# Side-chain swaps in a nanobody designed against type III pantothenate kinase

The starting design was a 123-residue nanobody (VHH), modelled with its three CDR loops lying across the strands, loops and C-terminal helical region of one face of type III pantothenate kinase. All structures were predicted, and every statement about binding rested on a computed assessment of those structures, not on measurement.

Target sequence: MKQTAFLLLDLGNSRIKWRHSPSGCSGVAHTSSELWQQCANLPAGAQILGCAVGAADLQQQIDQLFSQHWQVRPQWLQVTRQALGIVNHYPQLNEQGPDRWAAILGARQHFPQQNLLVISAGTAIVIDTLLANGDYLGGSIAPGLGLMKSALHQATARLPHASGTLQAFPQSTLDAIETGCVRAIIGSIEQALSAAIAHGHPIEQVIVFGGDAAYLQPLLNAKAIAVDNLVLDGLAALLTADAGTLHP

Starting nanobody sequence: EVQLVESGGGLVKPGGSLRLSCAASGRTSSIKYMAWFRQAPGKEREFVSAILLEVPLDYADSVKGRFTISRDNAKNSLYLQMNSLRAEDTAVYYCAAARRFPRTFSASELDYWGQGTLVTVSS

A model of the two together, with the target as the first chain:
């Protein structure tokens, strides 16, 4: 086959997610060792593009492993002012996580020409706004569901680290924690939708990804979908874009 | 084919700044990946920085935080902003390009090369 083989890497705060083309294989790893074990039977020498947040040691370990075994040097996405018809309005680009930028590129791939609210529902809740005209306006960061529950548990031993049931008027500790944390997340999303309307940018589509996406998506009152991984979709979009379609 | 022409090199004092330019001409629509390499006297050509389409990728460890790569699609130009220059940065700087995303930082992975521009950092 004459297709170029790619391994796409999303190095998050707690997990390494990967996707291989053209095989269609994918997986989740927690260490560089586990990542290599999962990829070892893939054809050697795939070109590697990644997005990394968190510890530099993990990135270096991955660089060394693939250099040693495949004679390939992974390359890692940096945030930039403009790509693929999107303008990043973050004033200080170096303050923005490259995962947010990659997810915006991926969201544009899914829904070109629509006002989007792009939600990463994992360790953090990240709520970003991308307009139909390509303007990426930025967004907010807050603790995700698991982190909110962990914070309550650590603050007092009386609050358990477990799941409850959503209730209009919770009457148990487990249900109070669950309802409160979920309301905080849903409330922040609803406030972002309201802010977009107030500034003349009504949102046409909400996209949620991450570990809590399937749980949160049905709770939203707006038109919303859950997708697997917008970060990997963004990396794939960058590799598949034709240089002849770049705009001046 | 594709021609790459570097400019902006010169003599600068340690701590100074220079901006290198690389003008691309010819069949530039096939170019996805552009990079800067440098070669100091008596040394092998080494990777400096790369860009995929409009998105910067990696910087060599020795230049991180001091150098910034960018691309101007309207002008078909690649740039390297070099700040806080050191004597060790003295080299001929080469613009390079590839039609495909390369597997390594090896010079052999790049399809097109410029003639280079000399940067001298000295007191």
């Amino acid at each position: 086959m004459k297709q170029t083989a790619f391994l796409l890497l999303d190095l998050g705060n707690s997990r390494i997610k990967w996707r291989h083309s053209p095989s269609g294989c994918s997986g989740v790893a927690h260490t560089s060792s586990e990542l290599w074990q999962q990829c070892a039977n893939l054809p050697a020498g795939a070109q590697i593009l990644g997005c990394a947040v968190g510890a530099a040691d993990l990135q270096q370990q991955i660089d060394q492993l693939f250099s040693q075994h495949w004679q390939v040097r992974p390359q890692w996405l940096q945030v930039t002012r403009q790509a693929l018809g999107i303008v990043n309005h973050y004033p200080q680009l170096n303050e923005q996580g490259p995962d947010r930028w990659a997810a915006i590129l991926g969201a544009r791939q899914h829904f070109p020409q629509q006002n989007l609210l792009v939600i990463s529902a994992g360790t953090a809740i990240v709520i970003d706004t991308l307009l139909a005209n390509g303007d990426y306006l930025g967004g907010s960061i807050a603790p995700g569901l698991g982190l909110m529950k962990s914070a309550l548990h650590q603050a007092t031993a009386r609050l358990p680290h477990a799941s409850g049931t959503l209730q209009a008027f919770p009457q148990s500790t487990l249900d109070a924690i669950e309802t409160g944390c979920v309301r905080a997340i849903i409330g922040s999303i609803e406030q972002a939708l309201s802010a977009a309307i107030a500034h003349g940018h009504p949102i046409e589509q909400v996209i949620v990804f991450g570990g809590d996406a399937a749980y949160l998506q049905p709770l939203l009152n707006a038109k919303a979908i859950a997708v697997d991984n917008l970060v990997l979709d963004g990396l794939a979009a960058l590799l598949t874009a034709d240089a002849g379609t770049l705009h001046p | 084919e594709v021609q790459l022409v570097e400019s902006g090199g010169g003599l600068v004092k340690p701590g100074g700044s220079l901006r290198l330019s690389c003008a691309a001409s010819g069949r530039t629509s096939s170019i996805k990946y552009m990079a800067w390499f440098r070669q100091a006297p008596g040394k092998e050509r080494e990777f400096v920085s790369a860009i995929l389409l409009e998105v910067p990728l990696d910087y060599a460890d020795s230049v991180k935080g001091r150098f910034t790569i960018s691309r101007d699609n309207a002008k078909n130009s690649l740039y390297l902003q070099m700040n806080s220059l050191r004597a060790e940065d003295t080299a001929v700087y080469y613009c390079a390009a590839a039609r495909r995303f390369p597997r390594t930082f090896s010079a052999s992975e790049l399809d097109y090369w410029g003639q280079g521009t000399l940067v001298t950092v000295s007191s």

Residues were numbered sequentially along each chain, not by an antibody scheme. In CDR1, binder K32 hydrogen-bonded to the backbone of target L239 and A241, and binder Y33 to target Q75. In CDR2, binder L52, L53 and V55 gathered around target L238, while binder P56, L57 and D58 ran alongside the target loop from Q75 to T80. In CDR3, binder F101 lay on the target strand Q47 to L49, and binder R103 and F105 met the loop around target R73.

Each mutant was built on, and compared with, the best design up to that point, called the current lead.

## L53F+P102E

Bearing the L53F+P102E swaps, the nanobody was predicted to bind the target far less strongly. Binder L53 had nestled among target L238, A241, A243 and L246, while P102 in CDR3 had only grazed target Q75. The mutant could not be placed reliably, so its contacts were unknown. A phenyl ring may have been too bulky for the leucine's site, or losing proline may have loosened CDR3. The starting design remained the current lead.

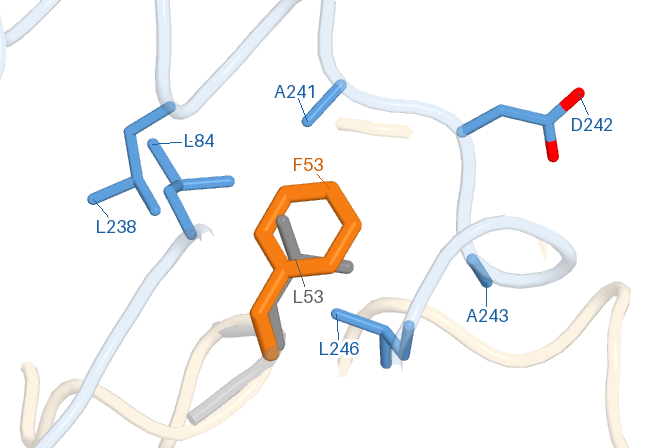
L53F overlaid on the earlier pose near target L238, A241, A243 and L246, with the old side chain in gray, the new one in orange and target residues in blue. The close-ups each come from a single predicted structure, whose polar contacts are dashed; the text follows the consensus of the predictions, so the two can differ.

## L52F+L57F

Applied to the current lead, L52F+L57F strongly disfavored predicted binding. In CDR2, L52 had rested against target L238, and L57 against target Q75 and W76. No trustworthy complex emerged with two phenylalanines in their place. The larger, rigid rings plausibly crowded the interface, though either swap alone could have been responsible. Neither was kept.

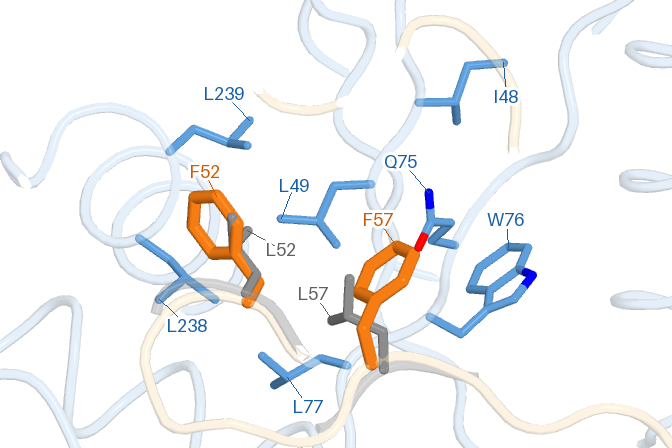
L52F and L57F overlaid on the earlier pose, with target L49, Q75, W76 and L238.

## S29Q+F101M

For S29Q+F101M, the computed call was better binding. Position 29 in CDR1 only skimmed target A243 and G244, whether serine or glutamine. In CDR3, M101 kept the backbone hydrogen bond to target Q47 and the packing against Q47, L49, Q75 and L239, but gave up the phenylalanine's contact with I48. Elsewhere, binder K32 gained packing against target A243, and binder R100 gained packing and a hydrogen bond with target T4.

Flexible, nonpolar methionine may have fitted between the target's strand and helix more easily than a ring, although this mutant did not separate the two swaps. Both were carried forward in the new current lead.

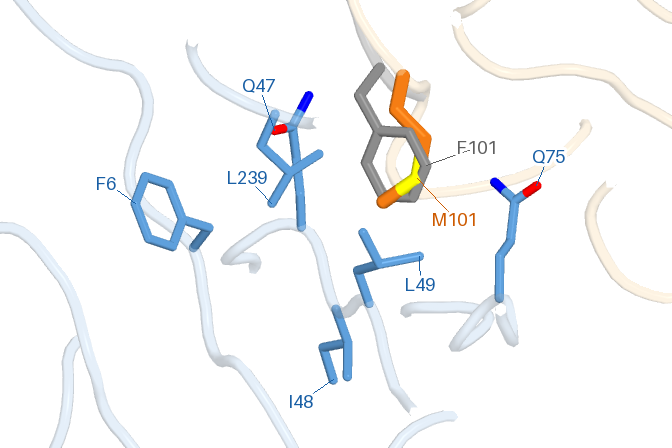
F101M with target Q47, I48, L49, Q75 and L239.

## F105L

Per the model, binding after F105L moved upward relative to the current lead. Leucine at this CDR3 position lay against target R73 and Q75, as phenylalanine had. The differences appeared elsewhere: binder K32 added a hydrogen bond to the backbone of target L238, binder L53 reached target L84, and binder L57 reached target L49. Among the losses was the packing of binder R103 against target Q47.

The smaller side chain apparently sufficed to cover the aliphatic parts of two polar target residues, and may have let the other loops settle closer. The current lead became S29Q+F101M+F105L.

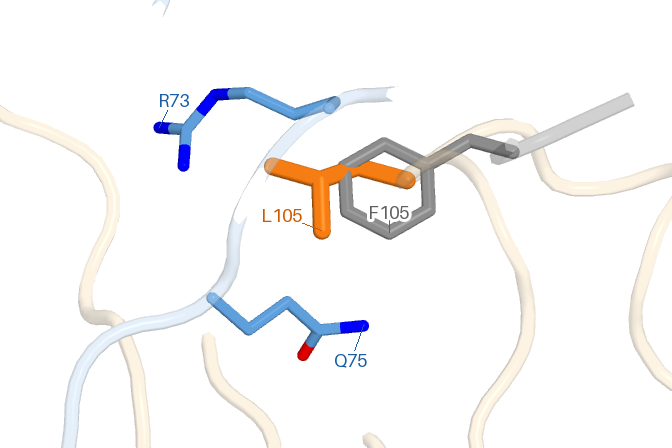
F105L with target R73 and Q75.

## Q29S

As far as predicted binding went, Q29S was about neutral. Binder Q29 had brushed target A243 and G244, and the restored serine brushed only A243. This indifference at the rim of the interface suggested that F101M had supplied the gain seen with S29Q+F101M. The current lead kept Q29.

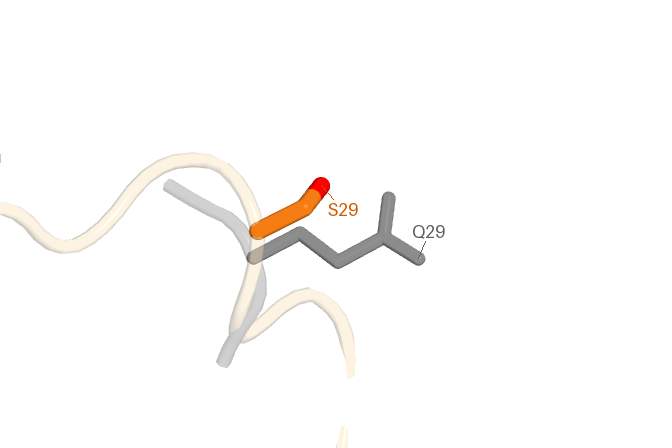
Q29S, with no target residue close enough to be drawn.

## R100P+T104S

With R100P+T104S, the nanobody was expected to bind much less strongly. Both CDR3 residues were peripheral in the current lead, R100 lying near target T4 and Q47, and T104 near target Q71, V72, R73 and Q75. The mutant had no dependable placement, and such faint contacts did not explain why. A change in loop shape seemed more likely. Both swaps were dropped.

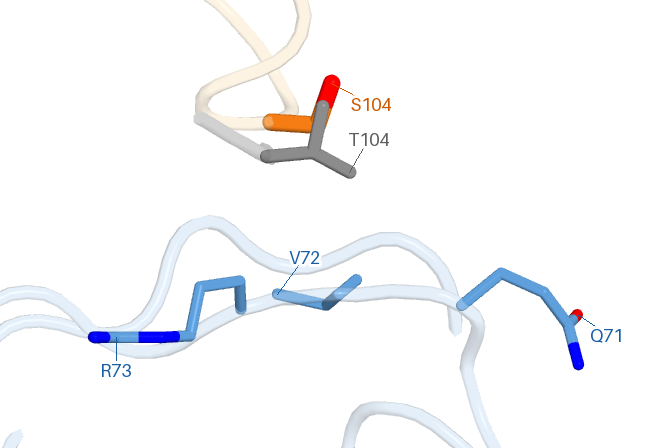
T104S overlaid on the earlier pose, with target Q71, V72 and R73.

## D58G

Introduced into the current lead, D58G heavily disfavored modelled binding. Binder D58, in CDR2, had formed a salt bridge with target R73, hydrogen-bonded to the backbone of W76 and packed against Q75 and W76. Glycine left only glancing contact with target W76 and Q78.

Binder L57 traded its packing against target W76 for a backbone hydrogen bond, and binder P56 gained packing against target Q78. These adjustments evidently did not replace a carboxylate that could engage both a positive charge and the target backbone. D58 was retained.

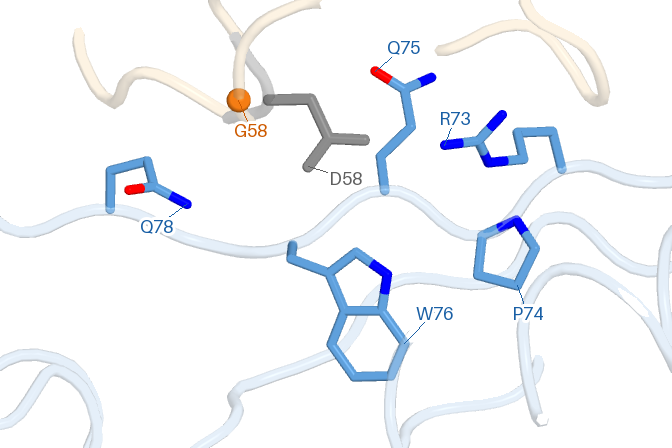
D58G with target R73, Q75, W76 and Q78.

## Q29I+P56L

For Q29I+P56L, the predicted verdict was far worse binding. Binder P56 in CDR2 had shared a backbone hydrogen bond with target Q78 and leaned on T80, whereas binder Q29 hardly met the target. The mutant's position on the target was uncertain. Because position 29 had accepted two different residues, losing proline's backbone restraint was the likelier cause, but isoleucine was not tested alone. The current lead was unchanged.

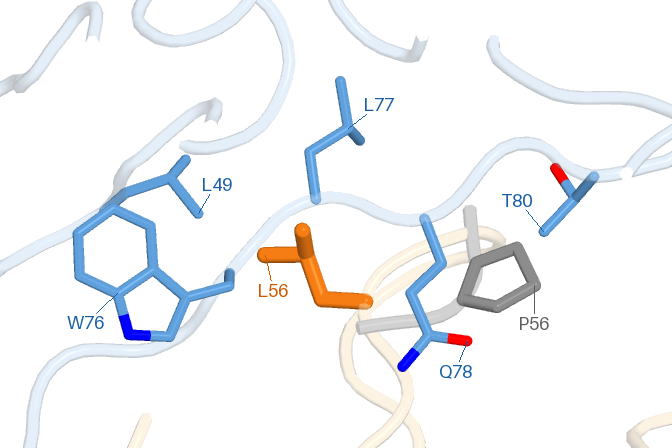
P56L with target W76, L77, Q78 and T80.

## D58L

In the model, binding after D58L moved sharply downward from that of the current lead. Leucine still packed against target R73, but could form neither the salt bridge nor the side-chain hydrogen bond to the W76 backbone. Binder L57 gained a backbone hydrogen bond to target Q78 but lost packing against W76. Binder K32 also lost its bond to target L238, and binder L53 its contact with target L84.

Taken with D58G, this implied that the site called for aspartate's charge and hydrogen bonding, which nonpolar bulk could not supply. The swap was discarded.

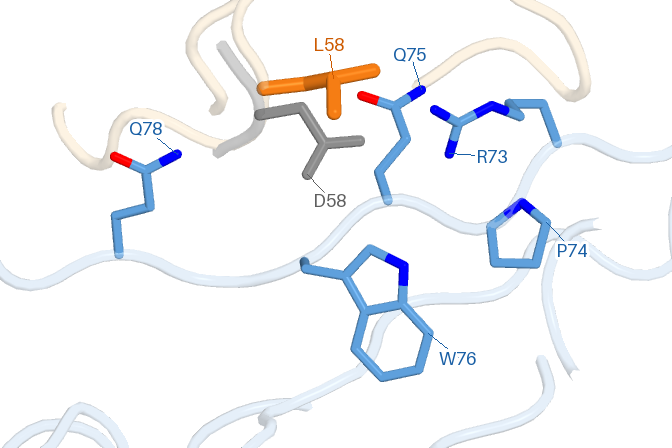
D58L with target R73, P74, Q75 and W76.

## V55L+P102N

As for binding the target, V55L+P102N was predicted to be severely detrimental. Binder V55 in CDR2 had occupied a hydrophobic patch formed by target L77, L84 and L238, while binder P102 scarcely reached target Q75. No convincing bound arrangement was found. Leucine may have overfilled the patch. Alternatively, since both mutants lacking P102 fared badly, that proline may have supported the shape of CDR3. Neither swap was adopted.

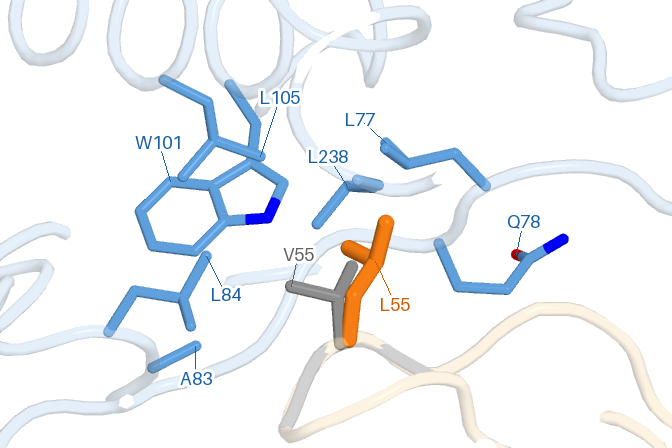
V55L overlaid on the earlier pose, with target L77, A83, L84 and L238.

## R100P

Carrying R100P alone, the nanobody was computed to bind far less strongly. The arginine had made only light contact with target T4 and Q47, yet the proline mutant could not be positioned with confidence. Proline restricts backbone angles and removes an amide hydrogen, so it may have distorted CDR3 right beside binder M101. This swap was enough to account for the result of R100P+T104S, leaving the effect of T104S unknown. R100 stayed.

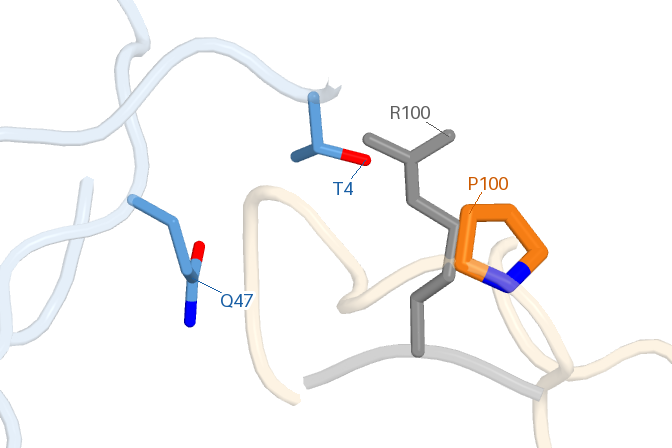
R100P with target T4 and Q47.

## I31P

Applied to the current lead, I31P was roughly neutral for predicted binding. Binder I31 in CDR1 had just reached target A243, and proline made no consistent contact. Packing was lost between binder K32 and target A243, and between the binder's framework N73 and target L246, with little apparent cost. Proline thus seemed tolerable here, unlike at position 100, but the current lead kept I31.

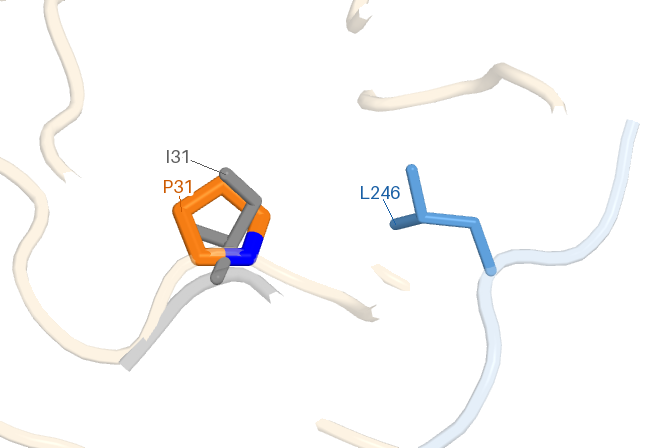
I31P with target L246.

## L52I+D58G

For L52I+D58G, the modelled call was worse binding. Binder I52 packed against target L238 as leucine had, while G58 again lacked the salt bridge to target R73 and the side-chain hydrogen bond to W76. Binder L57 gained a backbone hydrogen bond with target W76 but lost packing against it and L49.

The decline was milder than with D58G alone, so isoleucine may have compensated in part, though the contacts did not show how. The pair was not carried forward.

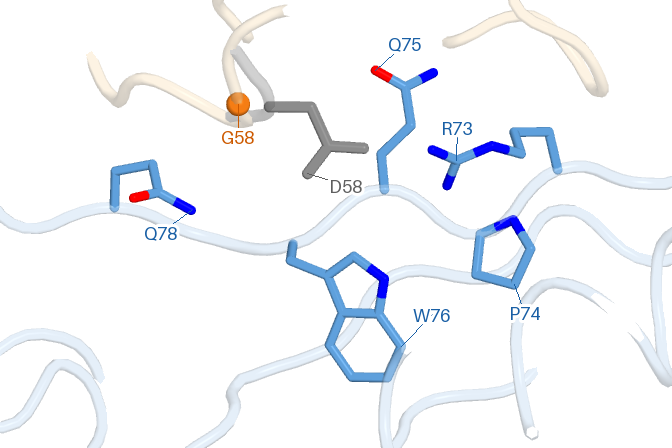
D58G with target R73, P74, Q75, W76 and Q78.

## L53I+L57Y

In terms of expected binding, L53I+L57Y was highly detrimental. Binder L53 had sat among target L84, L238, A243 and L246, and binder L57 against target L49, Q75 and W76. The mutant yielded no reliable complex. Both mutants with an aromatic residue at position 57 fared poorly, consistent with limited room there. Each carried a second swap, however, and isoleucine's branching near the backbone could also have disturbed CDR2. Neither swap was kept.

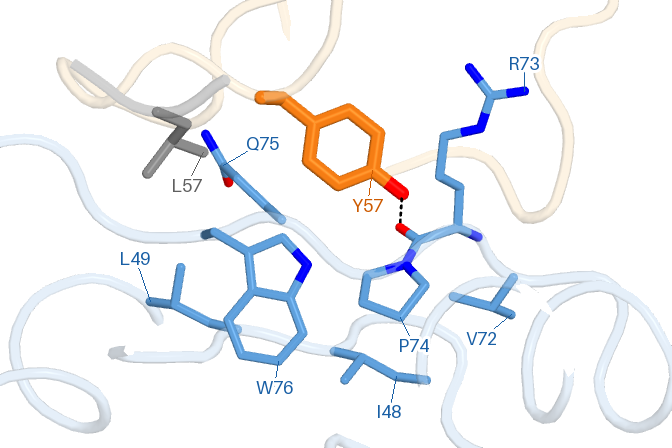
L57Y with target L49, R73, Q75 and W76.

## S29Q+F101M+F105L and the target's preferences

The best design overall carried S29Q+F101M+F105L. It had a confidently modelled interface and was predicted to bind far better than the starting nanobody.

Final nanobody sequence: EVQLVESGGGLVKPGGSLRLSCAASGRTQSIKYMAWFRQAPGKEREFVSAILLEVPLDYADSVKGRFTISRDNAKNSLYLQMNSLRAEDTAVYYCAAARRMPRTLSASELDYWGQGTLVTVSS

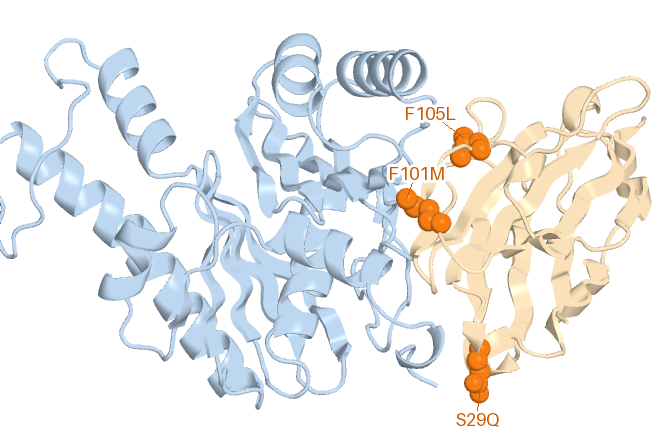
The whole final complex, with the target in pale blue, the binder in pale orange and the side chains changed by S29Q+F101M+F105L as orange spheres.

The predictions favored a binder whose CDR2 presented compact aliphatic side chains, with L52, L53 and V55 around target L238, and L57 against target L49, Q75 and W76. In CDR3, they favored nonaromatic hydrophobic residues: leucine at 105 against target R73 and Q75 and, probably, methionine at 101 between target L49 and L239.

Polar contacts framed this packing. The best-supported need was for aspartate at binder position 58, paired with target R73 and the W76 backbone. Binder K32, E54, P56 and R103 also hydrogen-bonded to the target backbone, and binder Y33 to target Q75, although none was tested alone. The single swaps at binder rim positions 29 and 31 made little difference.

The predictions argued most directly against glycine or leucine at binder position 58 and proline at 100. On the weaker evidence of paired swaps, they also favored keeping P56 and P102, leaving V55 small, and avoiding aromatic rings at 52, 53 and 57.